# Side-chain swaps in a minibinder against a TonB-dependent receptor plug domain protein

The target is a TonB-dependent receptor plug domain-containing protein from a Marinimicrobia bacterium.

Target sequence: MKTKLILLIGIFLFSSCTSNGAERKQMKPRNFISEEEIQEFDTAQSAMDVVELARPAWLRAKGLVISVYLNGIHLGGEEQLDNVSVYSIKELRFLTPSEATTLYGTGAGFGGTIDIKSH

Starting minibinder, 71 residues: HPPGDGGEEEERRRDEVEDALRVIRAVRRIALRQLTKTLNNPGEGSVEKSRYLIILIIFLNLLEAFVIANA

Predicted complex (target, then binder):
Amino acid sequence: MKTKLILLIGIFLFSSCTSNGAERKQMKPRNFISEEEIQEFDTAQSAMDVVELARPAWLRAKGLVISVYLNGIHLGGEEQLDNVSVYSIKELRFLTPSEATTLYGTGAGFGGTIDIKSH
Amino acid sequence: HPPGDGGEEEERRRDEVEDALRVIRAVRRIALRQLTKTLNNPGEGSVEKSRYLIILIIFLNLLEAFVIANA
Repeated sequence: MKTKLILLIGIFLFSSCTSNGAERKQMKPRNFISEEEIQEFDTAQSAMDVVELARPAWLRAKGLVISVYLNGIHLGGEEQLDNVSVYSIKELRFLTPSEATTLYGTGAGFGGTIDIKSH
Repeated sequence: HPPGDGGEEEERRRDEVEDALRVIRAVRRIALRQLTKTLNNPGEGSVEKSRYLIILIIFLNLLEAFVIANA
């Protein structure tokens, strides 16, 4: 009586919904945050907010220094992300130390580099 | 038991926990900032917004504690 209804409700609640194979090319690049993705964070106010919400892994320095660049200008460490307004950002990119050295020379920290381009 | 099999999965789990905690803390910081703004500049519906933000902040504190306890 009540047991049959509980079993029917239980069976109905679980249909397999994990067969989505059509998104194999819809991956967001892990080392890049586009202007469109930045706009998804309507509560963000700074580059720090955007990186922490979208790409927290960029801030896993493991004791190494993360450098921040704005339009090719070295601002300093990761704390400088708080000083860049979200409204001025066109895109953000994460560079390995070797990529940063190729692009900006040997001044970048070994924790990687967050490269900010403004409008 | 080959060395390194458990190390890579353990490091990945530790990294995922660190990322989750960073997101929780970021959302809480943003919510606190919004609450401060609402309290300093009240308007229509500011009581309801403040109540929502307080509940969210409490929930995020409990969520953080749960993640740390199970990490």

The target's site runs from a loop bearing T43 and Q45, through a helical stretch with acidic D49 and E52 and nonpolar L53, P56 and L59, to a loop bearing basic R60 and K62. The binder lays its first helix along this surface.

All structures and outcomes here are computed rather than measured, so real binding may differ. Each round compares one swap with the parent, meaning the best design so far, and only an improvement is carried forward.

## Round 1: D19V

Problem: Would D19V, in the first helix, hurt the binder's predicted grip on the target?

Solution: Yes, it is expected to weaken binding sharply. The parent's D19 rests against target P56 and R60 and forms a salt bridge with the arginine. Valine has no charge to offer R60, which may be why the variant cannot be placed reliably on the target.

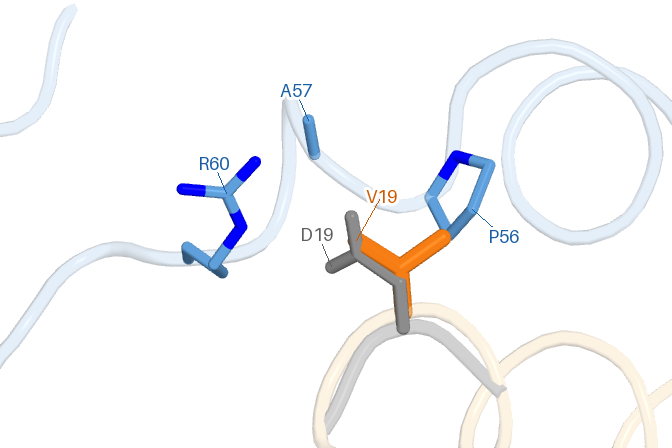
D19V near target P56, A57 and R60, with the old side chain gray, the new one orange and target residues blue. Only one of the repeated predictions is pictured each time, with dashes for its possible hydrogen bonds; the discussion ignores those that don't recur across predictions.

## Round 2: R33N

Problem: In predicted binding, is R33N, farther along the first helix, an improvement or a regression?

Solution: A large regression. Binder R33 lies against target Q45, hydrogen-bonds to it and forms a salt bridge with target D49. With asparagine, no dependable complex emerges. An amide can still make hydrogen bonds, but this one is neutral and probably too short to span both partners.

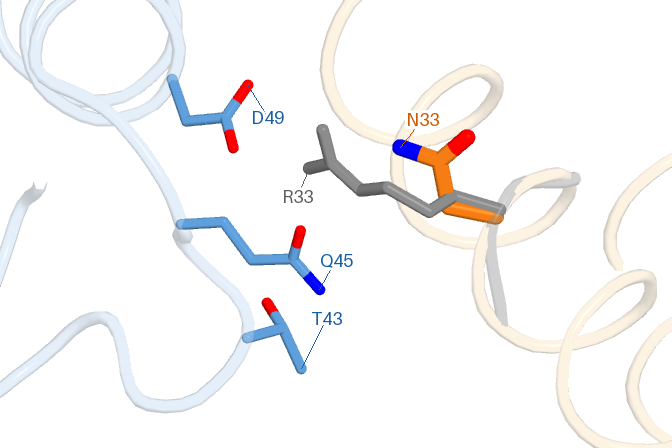
R33N beside target T43, Q45 and D49.

## Round 3: E11W

Problem: What is the net effect on binding of E11W, early in the first helix?

Solution: A large predicted loss. Binder E11 pairs its negative charge with target K62, whereas the tryptophan variant has no clear binding position. Losing the salt bridge may contribute, as may the difficulty of fitting a bulky ring beside a charged loop.

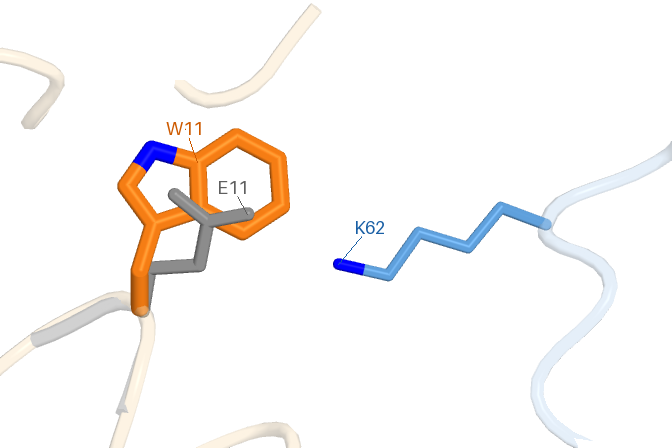
E11W beside target K62.

## Round 4: D15W

Problem: Would D15W, in the first helix, loosen the binder's modelled hold?

Solution: Yes, predicted binding falls steeply. Binder D15 sits against target R60 and forms salt bridges with both R60 and K62. Tryptophan can replace neither charge pair and needs much more room, a plausible reason why the variant's placement becomes uncertain.

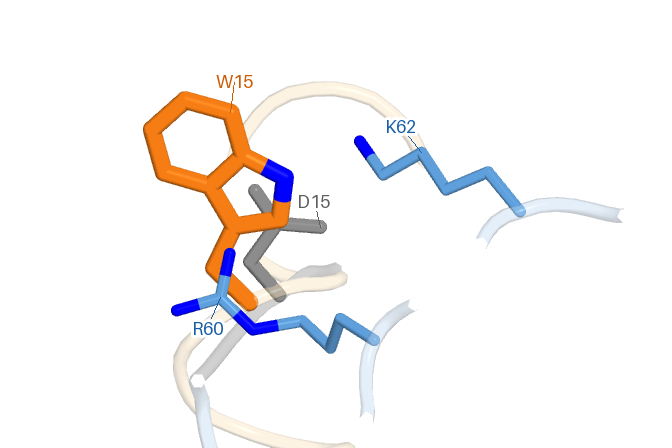
D15W with target R60 and K62.

## Round 5: I30F

Problem: Is I30F, in the first helix, a step forward or back for predicted binding?

Solution: A long step back. Binder I30 nestles among target T43, D49 and L53, and the phenylalanine variant yields no trustworthy arrangement. Both side chains are hydrophobic, so the likely trouble is shape: a broad, rigid ring may not fit where isoleucine does.

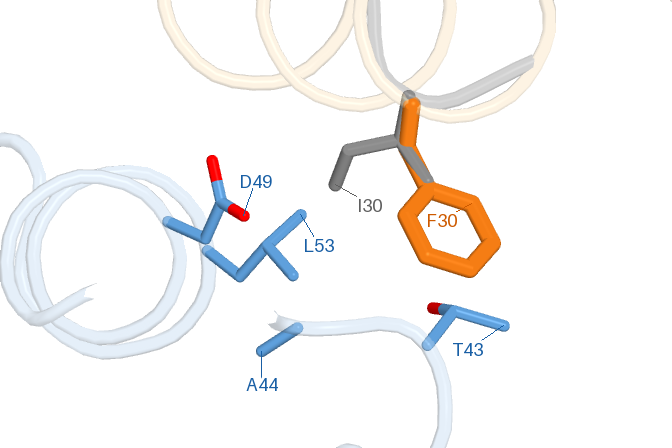
I30F among target T43, A44, D49 and L53.

## Round 6: A26L

Problem: What happens to binding overall when the parent's first helix takes A26L?

Solution: A heavy loss is predicted. The methyl group of binder A26 lies against target E52, while the leucine variant finds no convincing fit. The helices probably approach too closely here to admit a larger side chain.

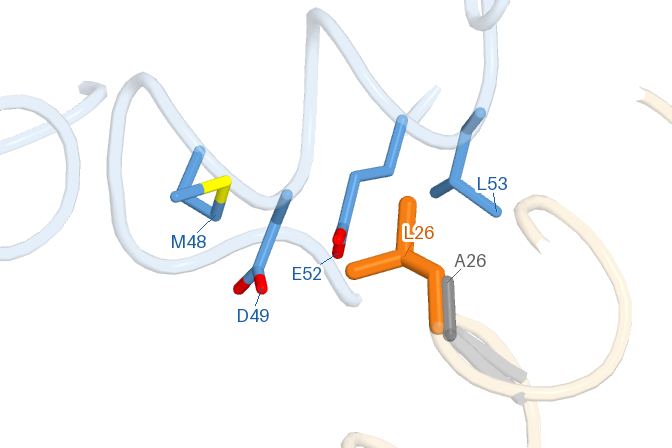
A26L near target M48, D49, E52 and L53.

## Round 7: V27A

Problem: Would V27A, in the first helix, hurt the binder's predicted grip?

Solution: No, it is expected to improve it. Binder V27 only grazes target L53, whereas A27 settles against target F14. Binder R33 also gains a hydrogen bond to the backbone of target T43. The smaller side chain may let the helix seat better, and alanine generally favors helices more than valine does. V27A joins the parent.

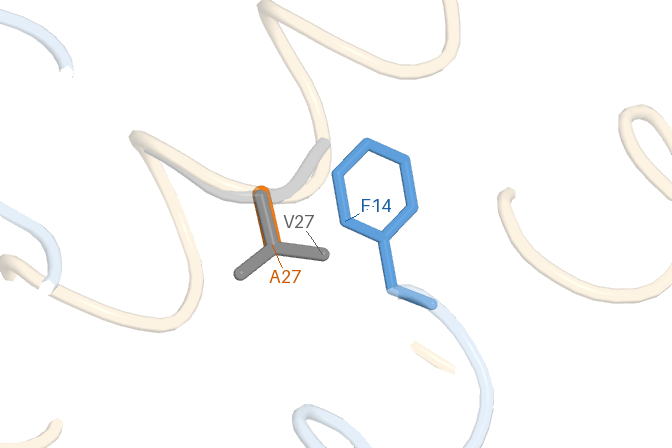
V27A beside target F14.

## Round 8: E11Q

Problem: In predicted binding, is the first-helix swap E11Q an improvement or a regression?

Solution: Neither; it performs on par. The salt bridge to target K62 fades to a faint contact. Elsewhere, binder Q34 meets target T43, and binder F59 leaves target G10. The charge at position 11 thus seems dispensable, suggesting that tryptophan's problem is its bulk or hydrophobicity. The parent keeps E11.

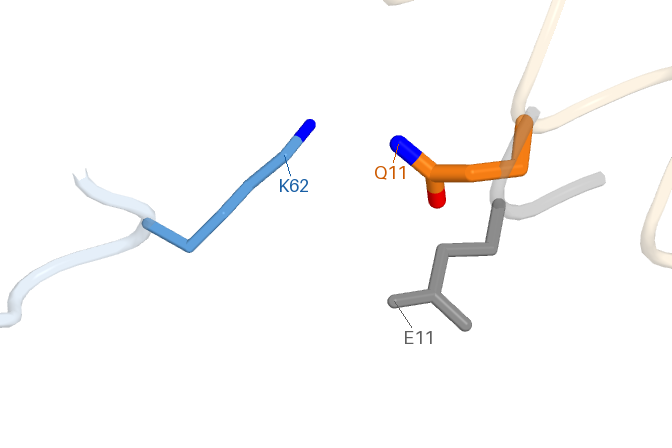
E11Q beside target K62.

## Round 9: A31V

Problem: What is the net effect on binding of A31V, in the first helix?

Solution: A large predicted loss. Binder A31 has no consistent partner on the target, yet valine leaves the complex poorly defined. The contacts do not explain this, though crowding or valine's weaker preference for helices might.

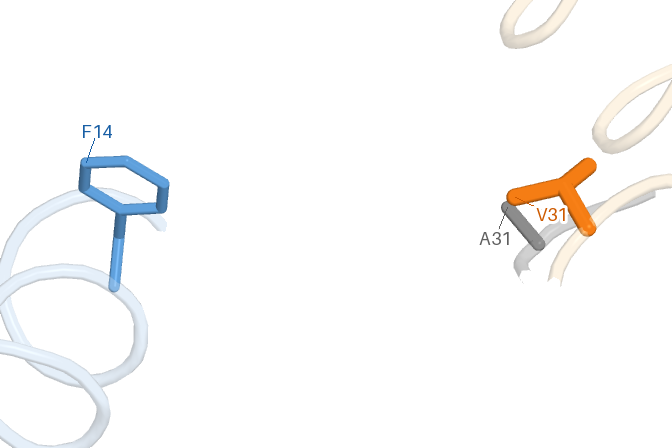
A31V with target F14.

## Round 10: K37Q

Problem: Would K37Q, late in the first helix, weaken the modelled interaction?

Solution: No, predicted binding improves. Binder K37 makes no lasting target contact, while Q37 brushes target Q45 and binder Q34 comes to rest on target T43. That last contact also appears in round 8 without a benefit, so it is unlikely to be the whole explanation. Removing a positive charge near binder R33 may help. K37Q is carried forward.

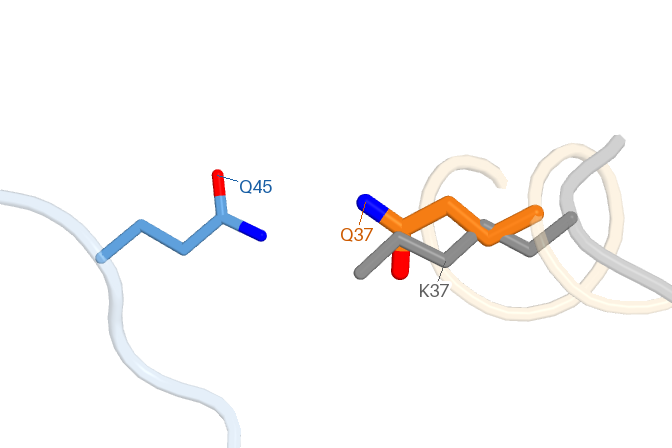
K37Q beside target Q45.

## Round 11: I30V

Problem: Does I30V, in the first helix, advance or set back predicted binding?

Solution: It sets it back severely. Valine is just one carbon smaller than the isoleucine that touches target T43, D49 and L53, yet the variant has no reliable docking position. Together with I30F, this suggests a closely fitted space that tolerates neither overfilling nor underfilling.

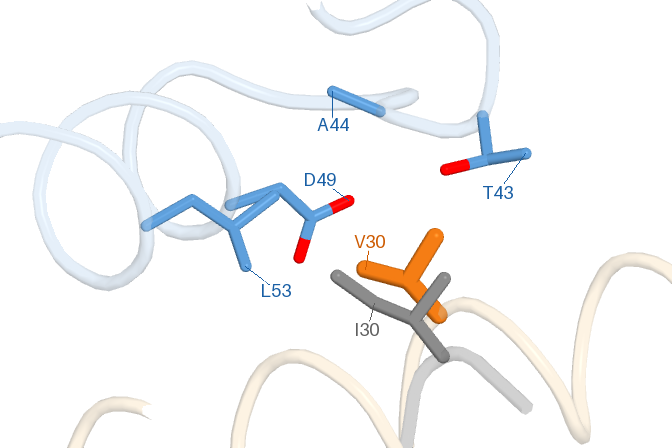
I30V among target T43, A44, D49 and L53.

## Round 12: L62F

Problem: How does binding change overall with L62F, in the binder's second helix?

Solution: No net effect is predicted. Neither leucine nor phenylalanine engages the target consistently, although the binder's placement changes. The ring apparently finds nothing useful to lean on, and the parent keeps L62.

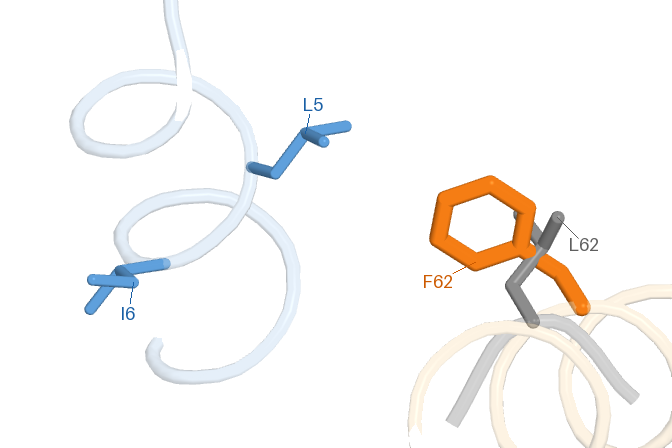
L62F with target L5 and I6.

## Round 13: D5P

Problem: Would D5P, in the binder's opening loop, hurt its predicted grip?

Solution: No, binding is expected to hold steady. The binder moves on the target, but position 5 stays out of regular contact with either residue. A loop away from the interface can probably absorb both the lost charge and proline's rigidity. D5 stays.

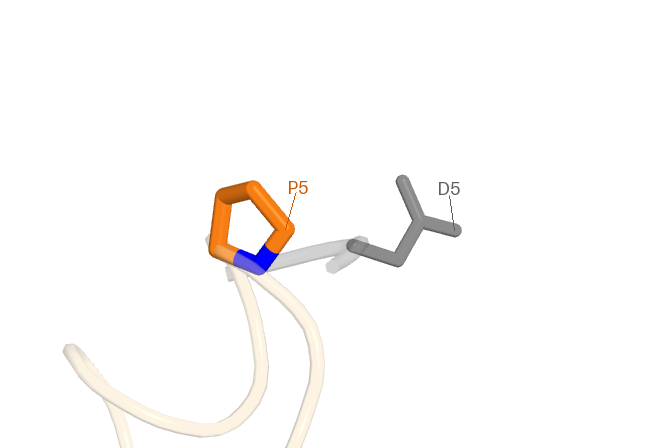
D5P, with no target residue close enough to draw.

## Round 14: F59L

Problem: In predicted binding, is F59L, in the binder's second helix, an improvement or a regression?

Solution: Neither; it roughly matches the parent. Binder F59 lies against target G10, where the lack of a side chain can let a ring approach the backbone. Leucine gives up that contact and the binder repositions, so the contact seems to matter little. F59 is retained.

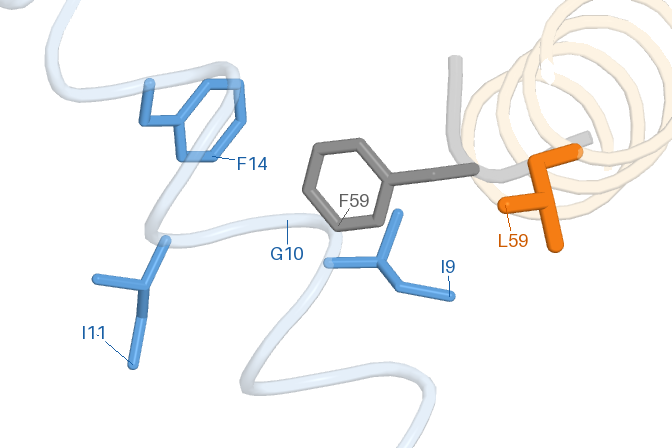
F59L near target I9, G10, I11 and F14.

## Round 15: I55R

Problem: What is the net effect on binding when the parent's second helix takes I55R?

Solution: A predicted net gain. The binder sits differently, but neither I55 nor R55 holds a contact with the target, so direct contacts do not account for the result. Trading a hydrophobic side chain for a charged one may indirectly favor the new orientation. I55R joins the parent.

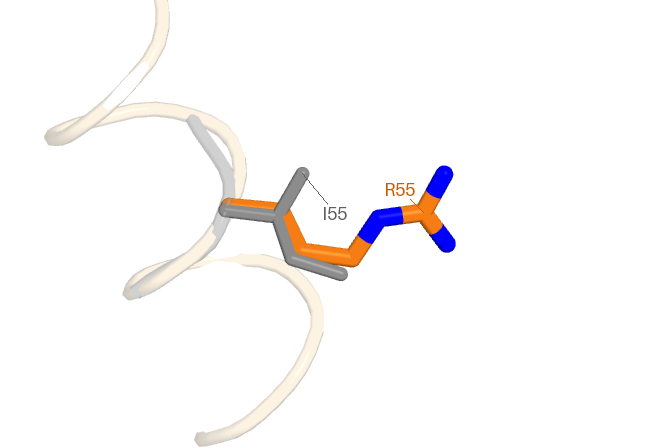
I55R, with no target residue close enough to draw.

## Round 16: D19V

Problem: Would D19V hurt the predicted grip of a parent that now carries V27A, K37Q and I55R?

Solution: Yes, binding is again expected to be much weaker. In the first helix, D19 now touches target A57 as well as P56 and R60, and keeps its salt bridge to R60. Valine leaves the binding position unresolved, so the accumulated swaps do not appear to make up for the missing aspartate.

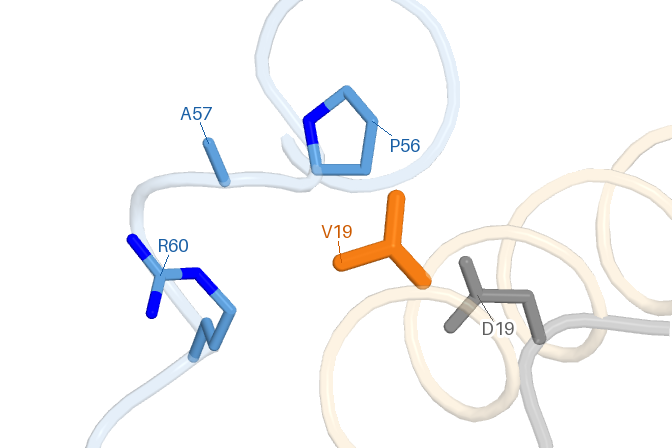
D19V near target P56, A57 and R60.

## Round 17: D15I

Problem: Is the first-helix swap D15I better or worse than the parent for predicted binding?

Solution: Far worse. Binder D15 still lies against target R60 and bridges to R60 and K62, and no credible complex forms with isoleucine. Two hydrophobic replacements of quite different size both fare badly, which points to the lost acidic group more than to bulk alone.

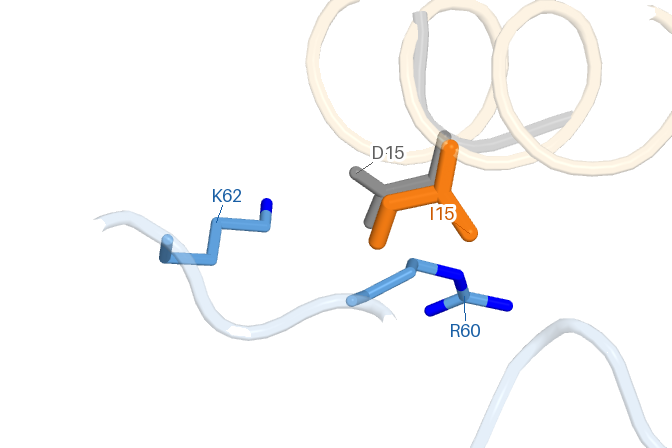
D15I with target R60 and K62.

## Round 18: L63T

Problem: What does L63T, in the second helix, do to binding on balance?

Solution: No net change is predicted. Neither leucine nor the smaller, polar threonine keeps in touch with the target, so the interface probably asks little of this position. The parent retains L63.

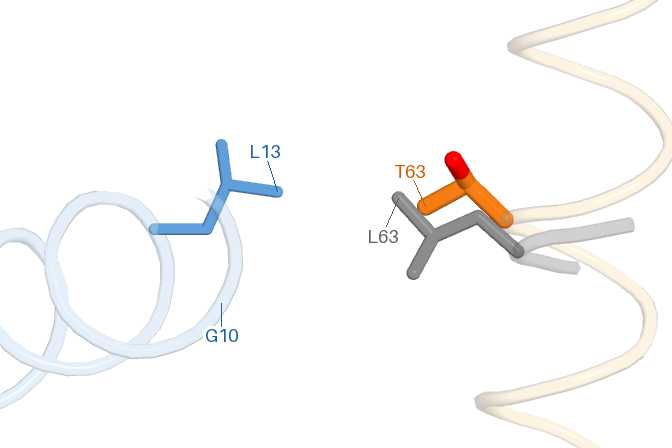
L63T with target G10 and L13.

## Round 19: Q37H

Problem: Would Q37H, late in the first helix, loosen the binder's modelled hold?

Solution: No, predicted binding stays about level. Histidine loses glutamine's light touch on target Q45 at no evident cost. This suggests that the gain in round 10 owes more to removing lysine than to that particular contact. Q37 stays.

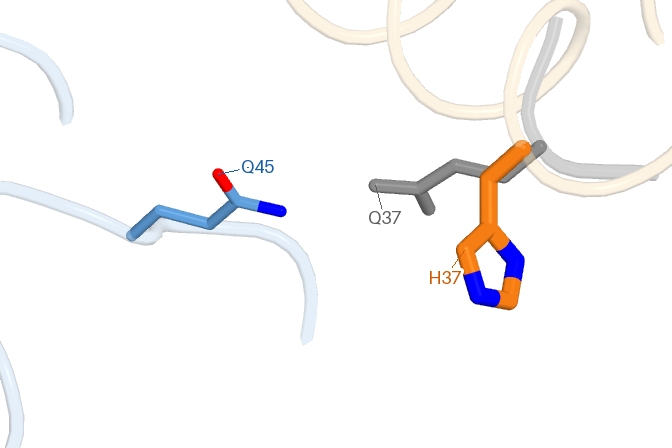
Q37H beside target Q45.

## The best design and what the target wants

The best design is the one from round 15, carrying V27A, K37Q and I55R. It is predicted to bind far better than the start, and its interface is modelled with confidence.

Final sequence: HPPGDGGEEEERRRDEVEDALRVIRAARRIALRQLTQTLNNPGEGSVEKSRYLIRLIIFLNLLEAFVIANA

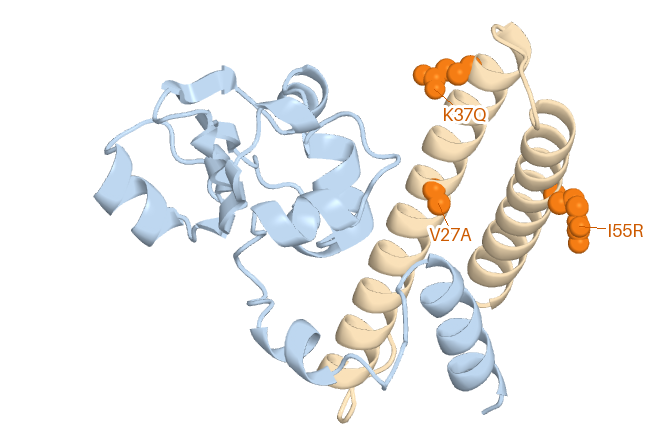
The whole final complex, with the target pale blue, the binder pale orange and the side chains changed by V27A, K37Q and I55R as orange spheres.

The predictions favor a first helix whose charges complement the site. At one end, binder D15 and D19 supply acidic groups for target R60, with D15 also reaching K62, while position 11 accepts either glutamate or glutamine. Farther along, binder R33 pairs with target D49 and hydrogen-bonds to Q45 and the T43 backbone. Binder R22 bridges to target E52, binder R29 to target D49 and E52, and binder V23 and Q34 rest on target P56 and T43 respectively, though no swap tests these positions.

In the middle of the helix, the predictions favor a close fit: isoleucine at binder position 30 and alanine at 26, 27 and 31. Beyond it, they prefer glutamine or histidine to lysine at 37, and arginine to isoleucine at 55, for reasons the contacts leave open. Binder positions 5, 59, 62 and 63 tolerate the swaps tried. The changes to avoid, by these predictions, are hydrophobic replacements at 11, 15 and 19, a short neutral residue at 33, larger side chains in place of those alanines, and a larger or smaller substitute for I30.